# Nanobody swaps against a HicA family toxin

The target is a bacterial HicA family toxin from a type II toxin-antitoxin system.

Target sequence: MGKVERHELWMRLANRPNSVRLEELDQLLRLFGWELHNVRGSHHHYRRGAARLSIPLHRPTLKAVYVRRALAVMQEQIDDA

Starting nanobody, numbered sequentially along the chain: QVQLVESGGGSVQAGGSLRLSCVASGDTSSVTQYGWFRQAPGKEREGVAALSVRSGSTYYADSVKGRFTVSLDNAKNTVYLQMNSLKPEDTALYYCAAFSRTPTGSGETILYNYWGQGTQVTVSA

This is the structural model for those sequences.
């Protein structure tokens, strides 16, 4: 469940990658099966099985390059059915 | 390589309909997602509709839900955007885009890695 909801949220964030808050990206990552493993400094380290992804926190919104990186990783999962 | 060519744009009065087409050529079997994006002057480009080839899942922006429909004719490698009940706010350059799992070469992070040149839609009051 949630495949339509995760695709919709993915696209909403993809439409505004320079306006994404960490809590929004975290919600999306969790919908795609990622979990926060630990936080070191500003870096939020996520994992999904063997896959790893690190998101540096920036305020008020994340740097777009890191948002795009996370979105690209999850984009491959959209096709997993 | 994938090439995308949009057509079907034009001018229409508010309340009217248009159907955009996007013909994909080249390594189309590698394409797993198609999307329609639009950009109005002075605004950022936004995704308005998307479709996953394998799962059939779709996305629509809130501003177009109930009015726009994306579909794929896989035999013709053609993606459509049916636009009904058009509003002046829908005036924009509309782009077809595709995502392929084919490596991008440099390890670059790219969302939707193939794009068409765009087709203009103008909706007058």
């Amino acid at each position: 469940m949630g495949k339509v909801e995760r695709h919709e949220l993915w696209m909403r964030l993809a439409n505004r990658p320079n306006s994404v808050r960490l809590e929004e990206l975290d919600q999306l990552l969790r919908l795609f099966g990622w979990e926060l493993h630990n936080v070191r400094g500003s870096h939020h380290h996520y994992r999904r099985g063997a896959a790893r992804l690190s998101i540096p926190l920036h305020r008020p919104t994340l740097k777009a390059v890191y948002v795009r990186r996370a979105l690209a990783v999850m984009q491959e999962q959209i096709d997993d059915a | 390589q994938v090439q995308l060519v949009e057509s079907g744009g034009g001018s229409v009065q508010a309340g009217g309909s248009l159907r955009l087409s996007c013909v994909a050529s080249g390594d189309t079997s590698s394409v797993t997602q198609y999307g329609w994006f639009r950009q109005a002057p002075g605004k950022e480009r936004e995704g308005v509709a998307a479709l996953s080839v394998r799962s059939g899942s779709t996305y629509y922006a809130d501003s177009v839900k109930g009015r726009f429909t994306v579909s794929l004719d896989n035999a013709k490698n053609t993606v459509y955007l049916q636009m009904n009940s058009l509003k002046p706010e829908d005036t924009a350059l509309y782009y077809c885009a595709a995502f392929s799992r084919t490596p991008t070469g440099s390890g670059e992070t790219i969302l939707y890695n193939y794009w068409g040149q765009g087709t203009q839609v103008t909706v007058s009051a």

All structures and binding outcomes here are computed predictions, and none comes from an assay.

## The loops around target Q75 and D79

Trial 1. The reference, meaning the best design so far, is the starting nanobody. Its T32 (CDR1) and R54 (CDR2) both rest against target D79. Is the interaction with the target likely to be reinforced by T32K/R54D?

Prediction: No, likely undermined. The variant has no reliable modelled pose. Putting an aspartate near target D79 could cause repulsion, but the two swaps cannot be judged separately.

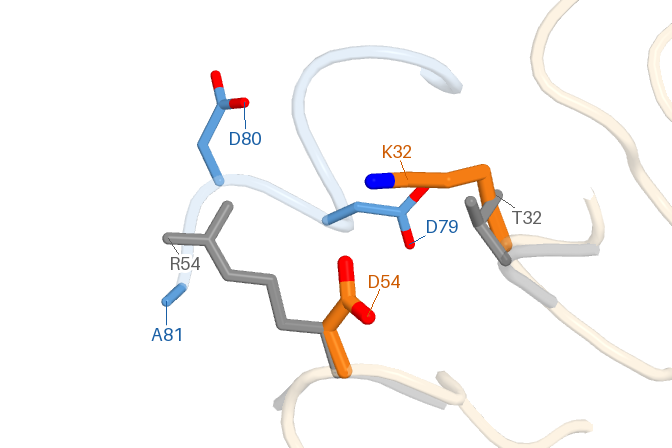
T32K/R54D overlaid on the reference pose near target D79, D80 and A81, with old side chains gray, new ones orange and target residues blue. In every panel, a dashed line is a polar contact in that particular model; the discussion ignores those that don't recur across predictions.

Trial 2. Binder T32 touches target D79, and F99 in CDR3 lies against target Q75. Does the T32H/F99Q variant hold on to the target more tightly?

Prediction: Seemingly not; its grip loosens greatly. No dependable pose emerges. Glutamine gives up a broad hydrophobic ring and histidine adds bulk, and either could be responsible.

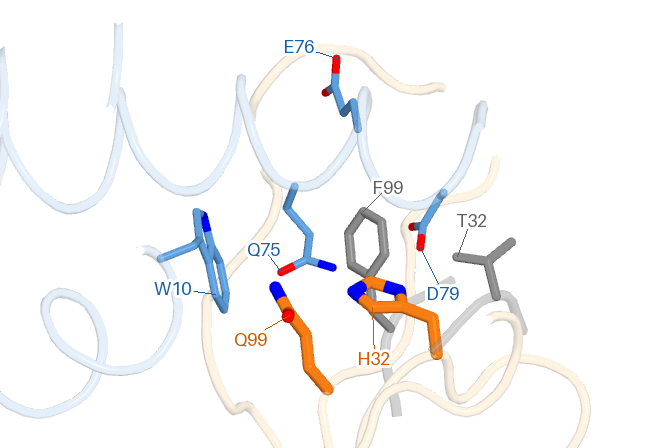
T32H/F99Q with target W10, Q75, E76 and D79.

## CDR3 and the target's helices

Trial 3. Binder L111 in CDR3 nestles against target W10, L71 and A72. Is L111E expected to enhance affinity, reduce it or leave it unchanged?

Prediction: Affinity-reducing. The variant cannot be placed with confidence. This patch is nonpolar, so a carboxylate would probably shed its water without finding a compensating partner.

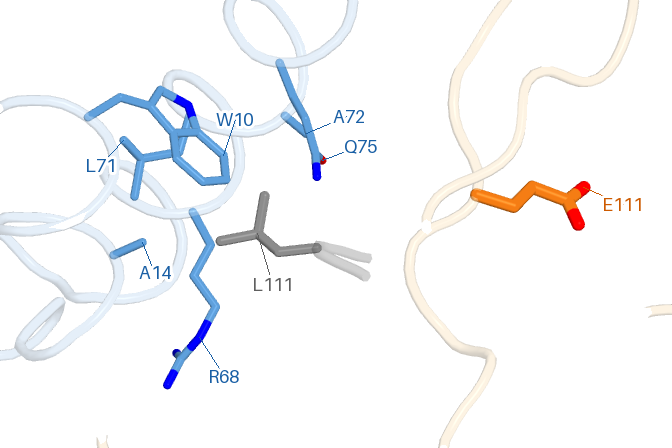
L111E overlaid on the reference pose near target W10, L71 and A72.

Trial 4. Binder R54 meets target D79, while L111 covers target W10, L71 and A72. Is the interaction likely to be reinforced by R54K/L111I?

Prediction: No, likely undermined. The binding pose becomes uncertain even though charge and hydrophobicity are preserved. Shape may matter, since isoleucine branches closer to the backbone and lysine lacks arginine's flat tip, but neither swap is isolated.

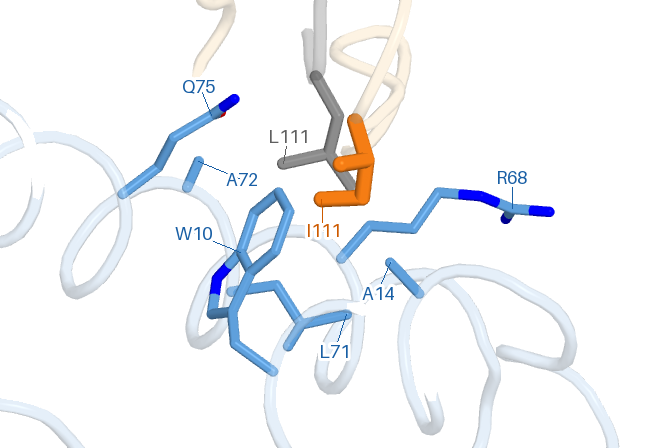
L111I with target W10, L71, A72 and their neighbours.

Trial 5. Binder L111 again starts against target W10, L71 and A72. Does the L111F variant hold on more tightly?

Prediction: Seemingly not; its grip stays similar, and the reference keeps leucine. F111 retains those partners, reaches target A14 and R68, and forms a hydrogen bond involving backbone with target Q75. Meanwhile, binder Y112 loses touch with target W10, so gains and losses may cancel.

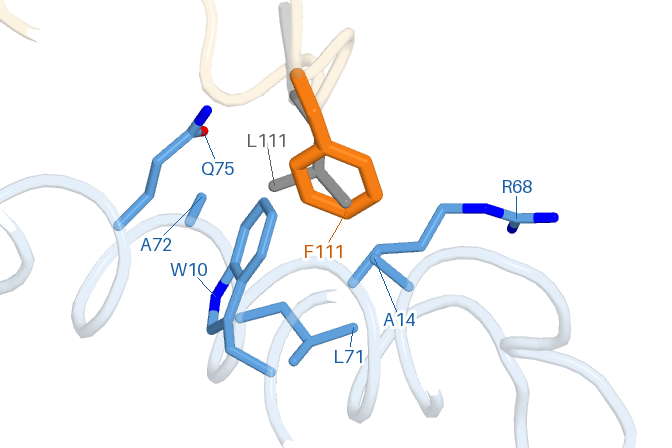
L111F with target W10, A14, R68, L71, A72 and Q75.

Trial 6. Binder R101 in CDR3 hydrogen-bonds to the backbone of target E76, and L111 sits on the W10 patch. How would you categorise the predicted effect of R101Q/L111K on affinity?

Prediction: Strongly affinity-reducing. No credible pose is found. The pair removes a positive charge from an acidic neighbourhood and puts one on a nonpolar patch, and both changes could be costly.

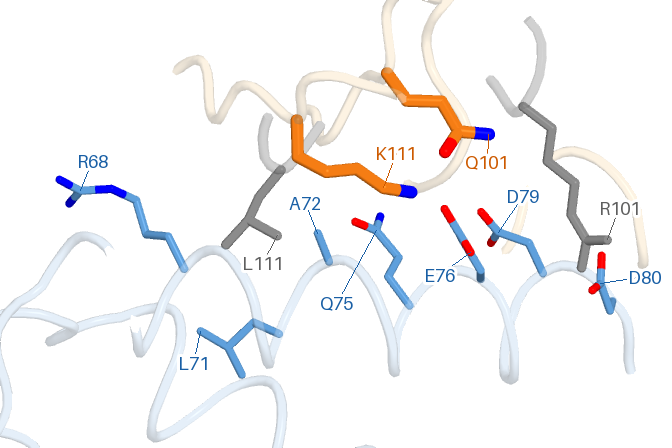
R101Q/L111K with target L71, A72, E76 and nearby residues.

Trial 7. Binder F99 leans on target Q75. Is the interaction likely to be reinforced by F99M?

Prediction: No, likely undermined. The modelled pose is unreliable. Methionine is hydrophobic but flexible, and may be a poor substitute for a rigid, flat ring.

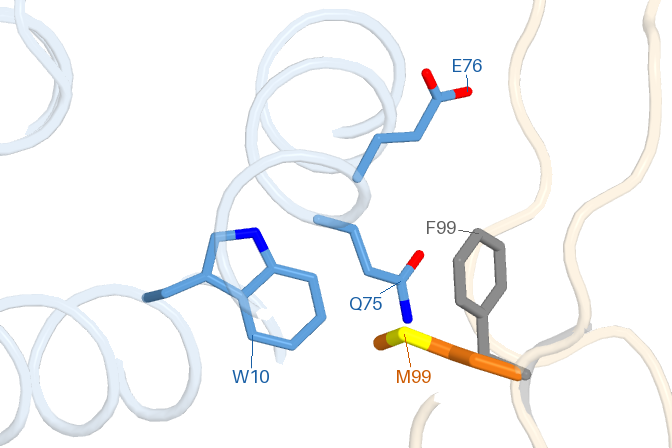
F99M overlaid on the reference pose near target W10, Q75 and E76.

Trial 8. The same contact, binder F99 on target Q75, is at issue. Does the F99L variant hold on more tightly?

Prediction: Seemingly not; its grip loosens sharply, and the pose is again unresolved. Together with methionine, leucine suggests that hydrophobicity alone is insufficient here. The ring may support the interface, the loop's shape or both.

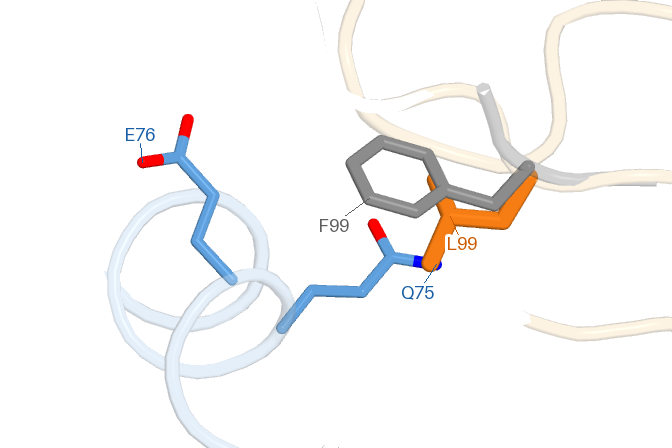
F99L overlaid on the reference pose near target Q75 and E76.

## The flanks of the interface

Trial 9. Binder S52 in CDR2 hydrogen-bonds to target D79, while N113 in CDR3 has no lasting target contact. Is S52F/N113F expected to enhance affinity, reduce it or leave it unchanged?

Prediction: Strongly affinity-enhancing, and this variant becomes the reference. F52 settles against target H7, Q75 and I78, and F113 against target A14, P17 and R68. Both rings plausibly bury surface that the small polar residues left uncovered, though their contributions cannot be separated.

The pose also shifts. Binder T32 leaves target D79 and hydrogen-bonds to Q75. Binder Q33 gains contact with target W10 while losing I78 and its bond to the Q75 backbone, and framework R45 gains a hydrogen bond to target N15.

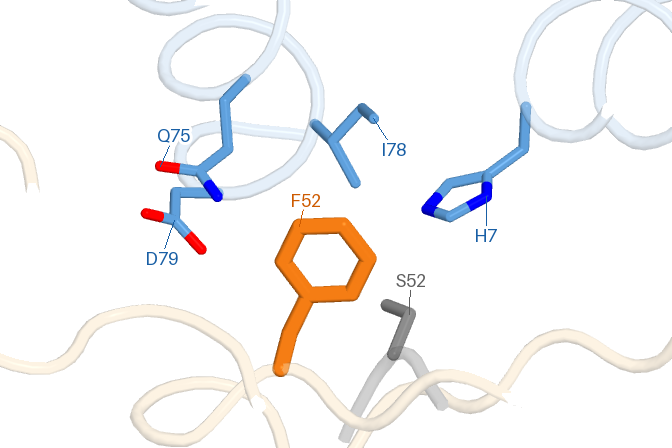
S52F with target H7, Q75, I78 and D79.

Trial 10. In CDR3, binder E108 forms a salt bridge with target R69, and I110 lies along target R68 and R69. Is the interaction likely to be reinforced by E108R/I110Q?

Prediction: No, likely undermined. R108 still touches target R69 but now brings a like charge close to it, and Q110 only grazes the target. Binder L111 also loses its backbone hydrogen bonds with target R68. Repulsion and looser packing could both contribute.

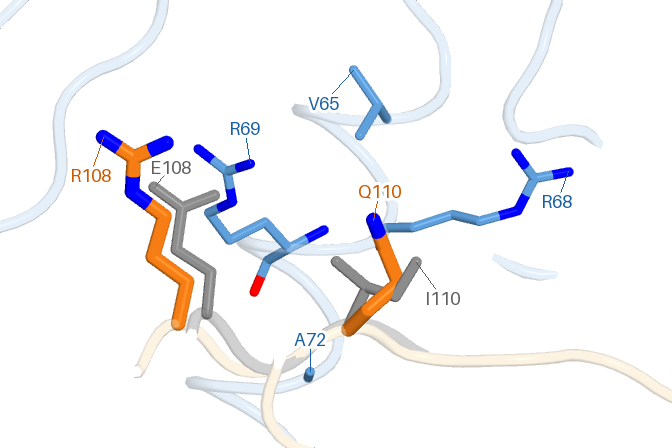
E108R/I110Q with target V65, R68, R69 and A72.

Trial 11. Binder T32 now hydrogen-bonds to target Q75. Does the T32N variant hold on more tightly?

Prediction: Seemingly yes, by a wide margin, and it becomes the reference. N32 itself merely brushes target Q75 and D79. Elsewhere, binder Q33 gains a hydrogen bond to target H7 and F113 reaches target L71, while Y59 leaves target E8. The benefit may therefore be indirect, through a better seating of the loops.

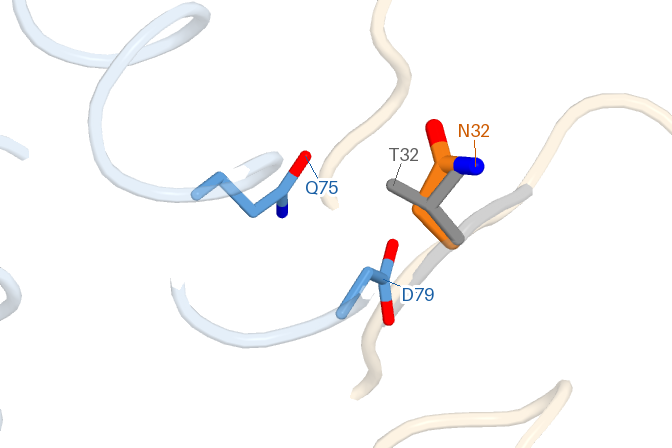
T32N with target Q75 and D79.

Trial 12. Binder I110 rests on target R68 and R69. How would you categorise the predicted effect of I110Y on affinity?

Prediction: Affinity-reducing. Y110 contacts target V65 and R69 but no longer R68. Binder F113 loses target L71, although R101 gains contact with target D79. Isoleucine may fit the aliphatic stems of the two arginines better than a large ring or the earlier glutamine does.

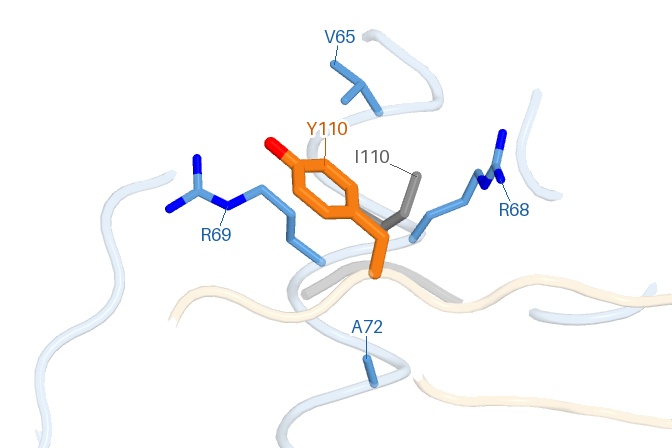
I110Y with target V65, R68, R69 and A72.

Trial 13. Binder T102 in CDR3 makes no persistent contact with the target. Is the interaction likely to be reinforced by T102R?

Prediction: Yes, likely reinforced, and the swap joins the reference. R102 has no persistent target contact either, so the contacts do not explain the gain.

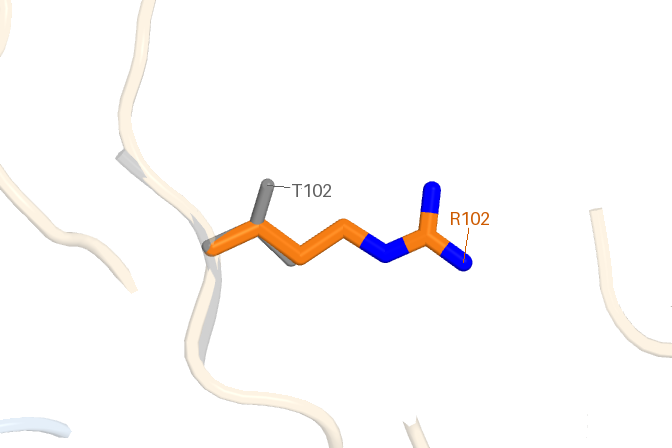
T102R, with no target residue close enough to be drawn.

## The surface around target H7, W10 and R68

Trial 14. Binder N32 lightly touches target Q75 and D79, and F113 covers target A14, P17, R68 and L71. Does the N32K/F113W variant hold on more tightly?

Prediction: Seemingly not; its grip loosens greatly. No trustworthy pose is obtained. Both side chains grow, and either may disturb the fit. As in trial 1, lysine at 32 comes with another swap, so its own effect is unknown.

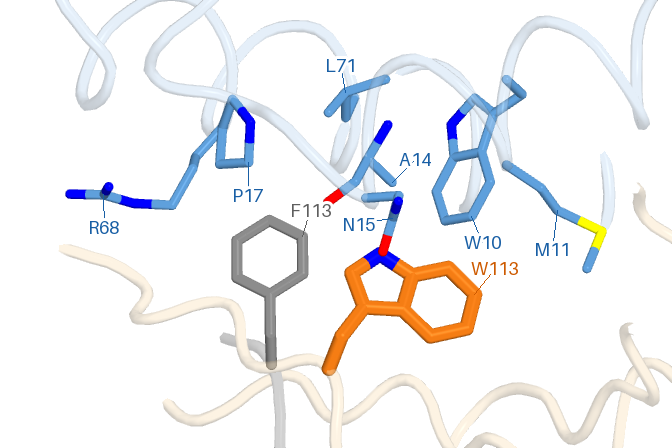
F113W with target A14, P17, R68, L71 and their neighbours.

Trial 15. Binder Y59 in CDR2 sits against target H7. Is Y59K expected to enhance affinity, reduce it or leave it unchanged?

Prediction: Strongly affinity-reducing. K59 still touches target H7, but binder F52 loses target Q75 and F113 loses target L71. The tyrosine ring may brace the wider interface in a way that a flexible, charged chain cannot.

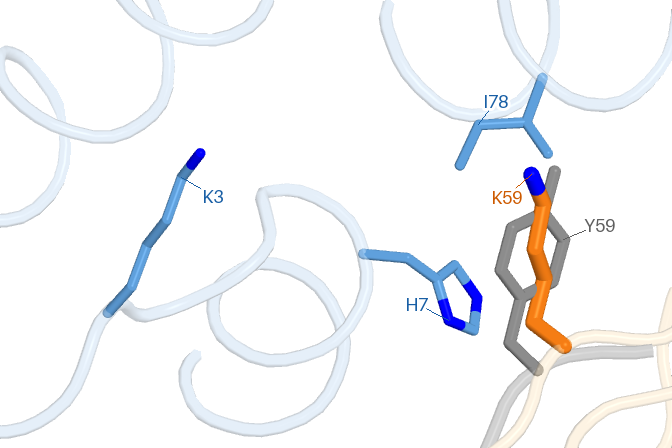
Y59K with target K3, H7 and I78.

Trial 16. Binder L111 now fits against target W10, R68, L71 and A72, and its backbone hydrogen-bonds with R68. Is the interaction likely to be reinforced by L111Y?

Prediction: No, likely undermined severely. The variant has no well-defined pose. Phenylalanine was tolerated in the starting design, so a ring alone need not be the problem. The hydroxyl may suit this nonpolar site poorly, or the shifted pose may leave less room.

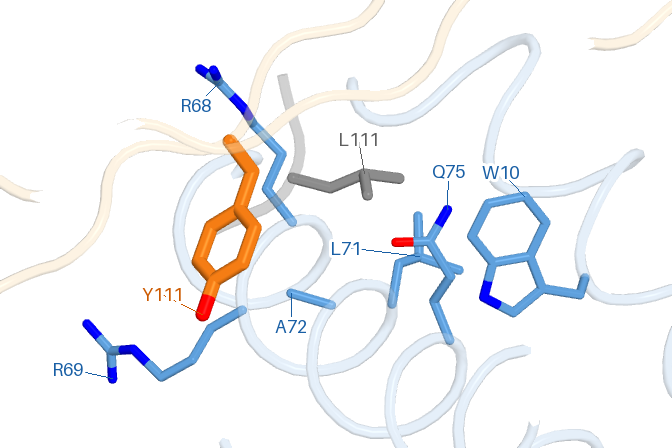
L111Y overlaid on the reference pose near target W10, R68, L71 and A72.

Trial 17. Binder R54 only skims target D79 and D80, while F113 contacts target A14, P17, R68 and L71. Does the R54Y/F113W variant hold on more tightly?

Prediction: Seemingly not; its grip loosens markedly. Y54 rests on target D79, and W113 keeps P17 and R68 but loses A14 and L71. Binder Y59 picks up target E8 and M11, while Q33 loses its bond to target H7. Tryptophan may be too large to seat fully, which would fit trial 14, although it is never tried alone.

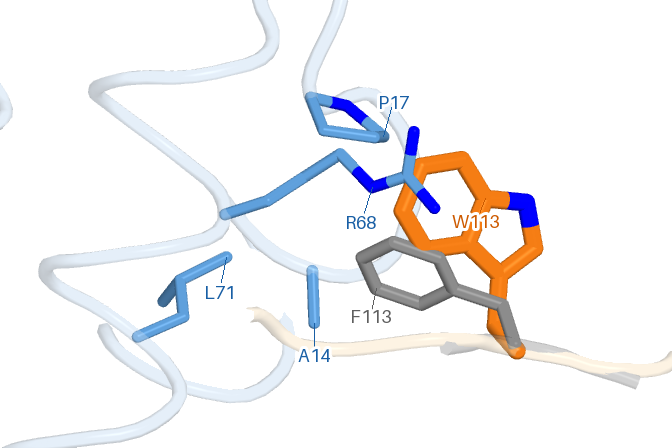
F113W with target A14, P17, R68 and L71.

Trial 18. Binder R101 now touches target A72 and E76, hydrogen-bonds to Q75 and forms a salt bridge with D79. Binder L111 occupies the patch formed by target W10, R68, L71 and A72. How would you categorise the predicted effect of R101A/L111W on affinity?

Prediction: Strongly affinity-reducing. No convincing pose results. Alanine cannot make arginine's polar bonds and tryptophan may crowd the leucine site, so either could account for the loss.

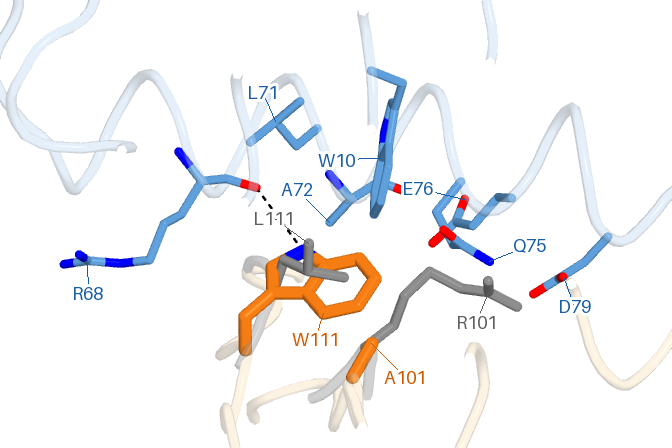
R101A/L111W with target W10, R68, L71, A72, Q75, E76 and D79.

## What this target wants from a binder

The best design is the reference from trial 13, carrying T32N/S52F/T102R/N113F. It is predicted to bind far better than the starting nanobody, with a confidently modelled interface.

Final sequence: QVQLVESGGGSVQAGGSLRLSCVASGDTSSVNQYGWFRQAPGKEREGVAALFVRSGSTYYADSVKGRFTVSLDNAKNTVYLQMNSLKPEDTALYYCAAFSRRPTGSGETILYFYWGQGTQVTVSA

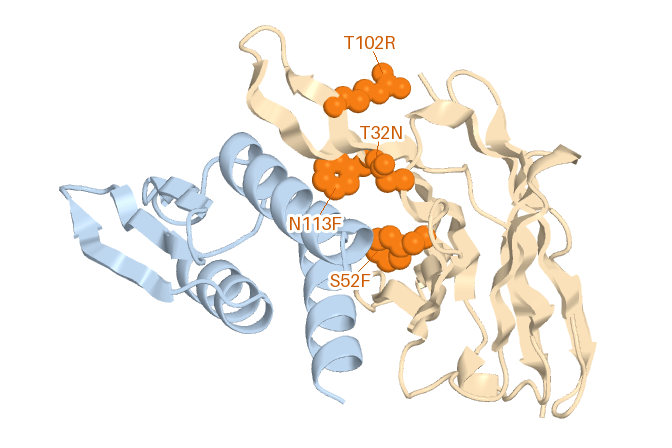
The final complex, with the target pale blue, the binder pale orange and side chains that differ from the start as orange spheres.

The predictions favor a well-fitted hydrophobic centre. Binder L111 covers target W10, L71 and A72, with phenylalanine a comparable alternative in the starting design, and binder F99 adds a ring against target W10. On the flanks they favor phenylalanine at both binder 52, facing target H7, Q75 and I78, and binder 113, facing target A14, P17, R68 and L71. Binder Y59 on target H7 and I110 along target R68 and R69 are also preferred to the replacements tried.

Around this centre, the favored design matches charges, pairing binder R101 with target D79 and binder E108 with target R69, though neither is tested alone. Binder Q33 hydrogen-bonds to target H7 and Q75, and framework F37 and R45 meet the target around M11 and N15. Asparagine at binder 32 and arginine at 102 are favored despite little or no direct contact.

The predictions argue against glutamate or tyrosine at binder 111, methionine or leucine at 99, lysine at 59 and tyrosine at 110. On the weaker evidence of paired swaps, they also discourage tryptophan at 111 or 113, lysine at 32 or 111, giving up R101, and placing like charges beside target R69 or D79.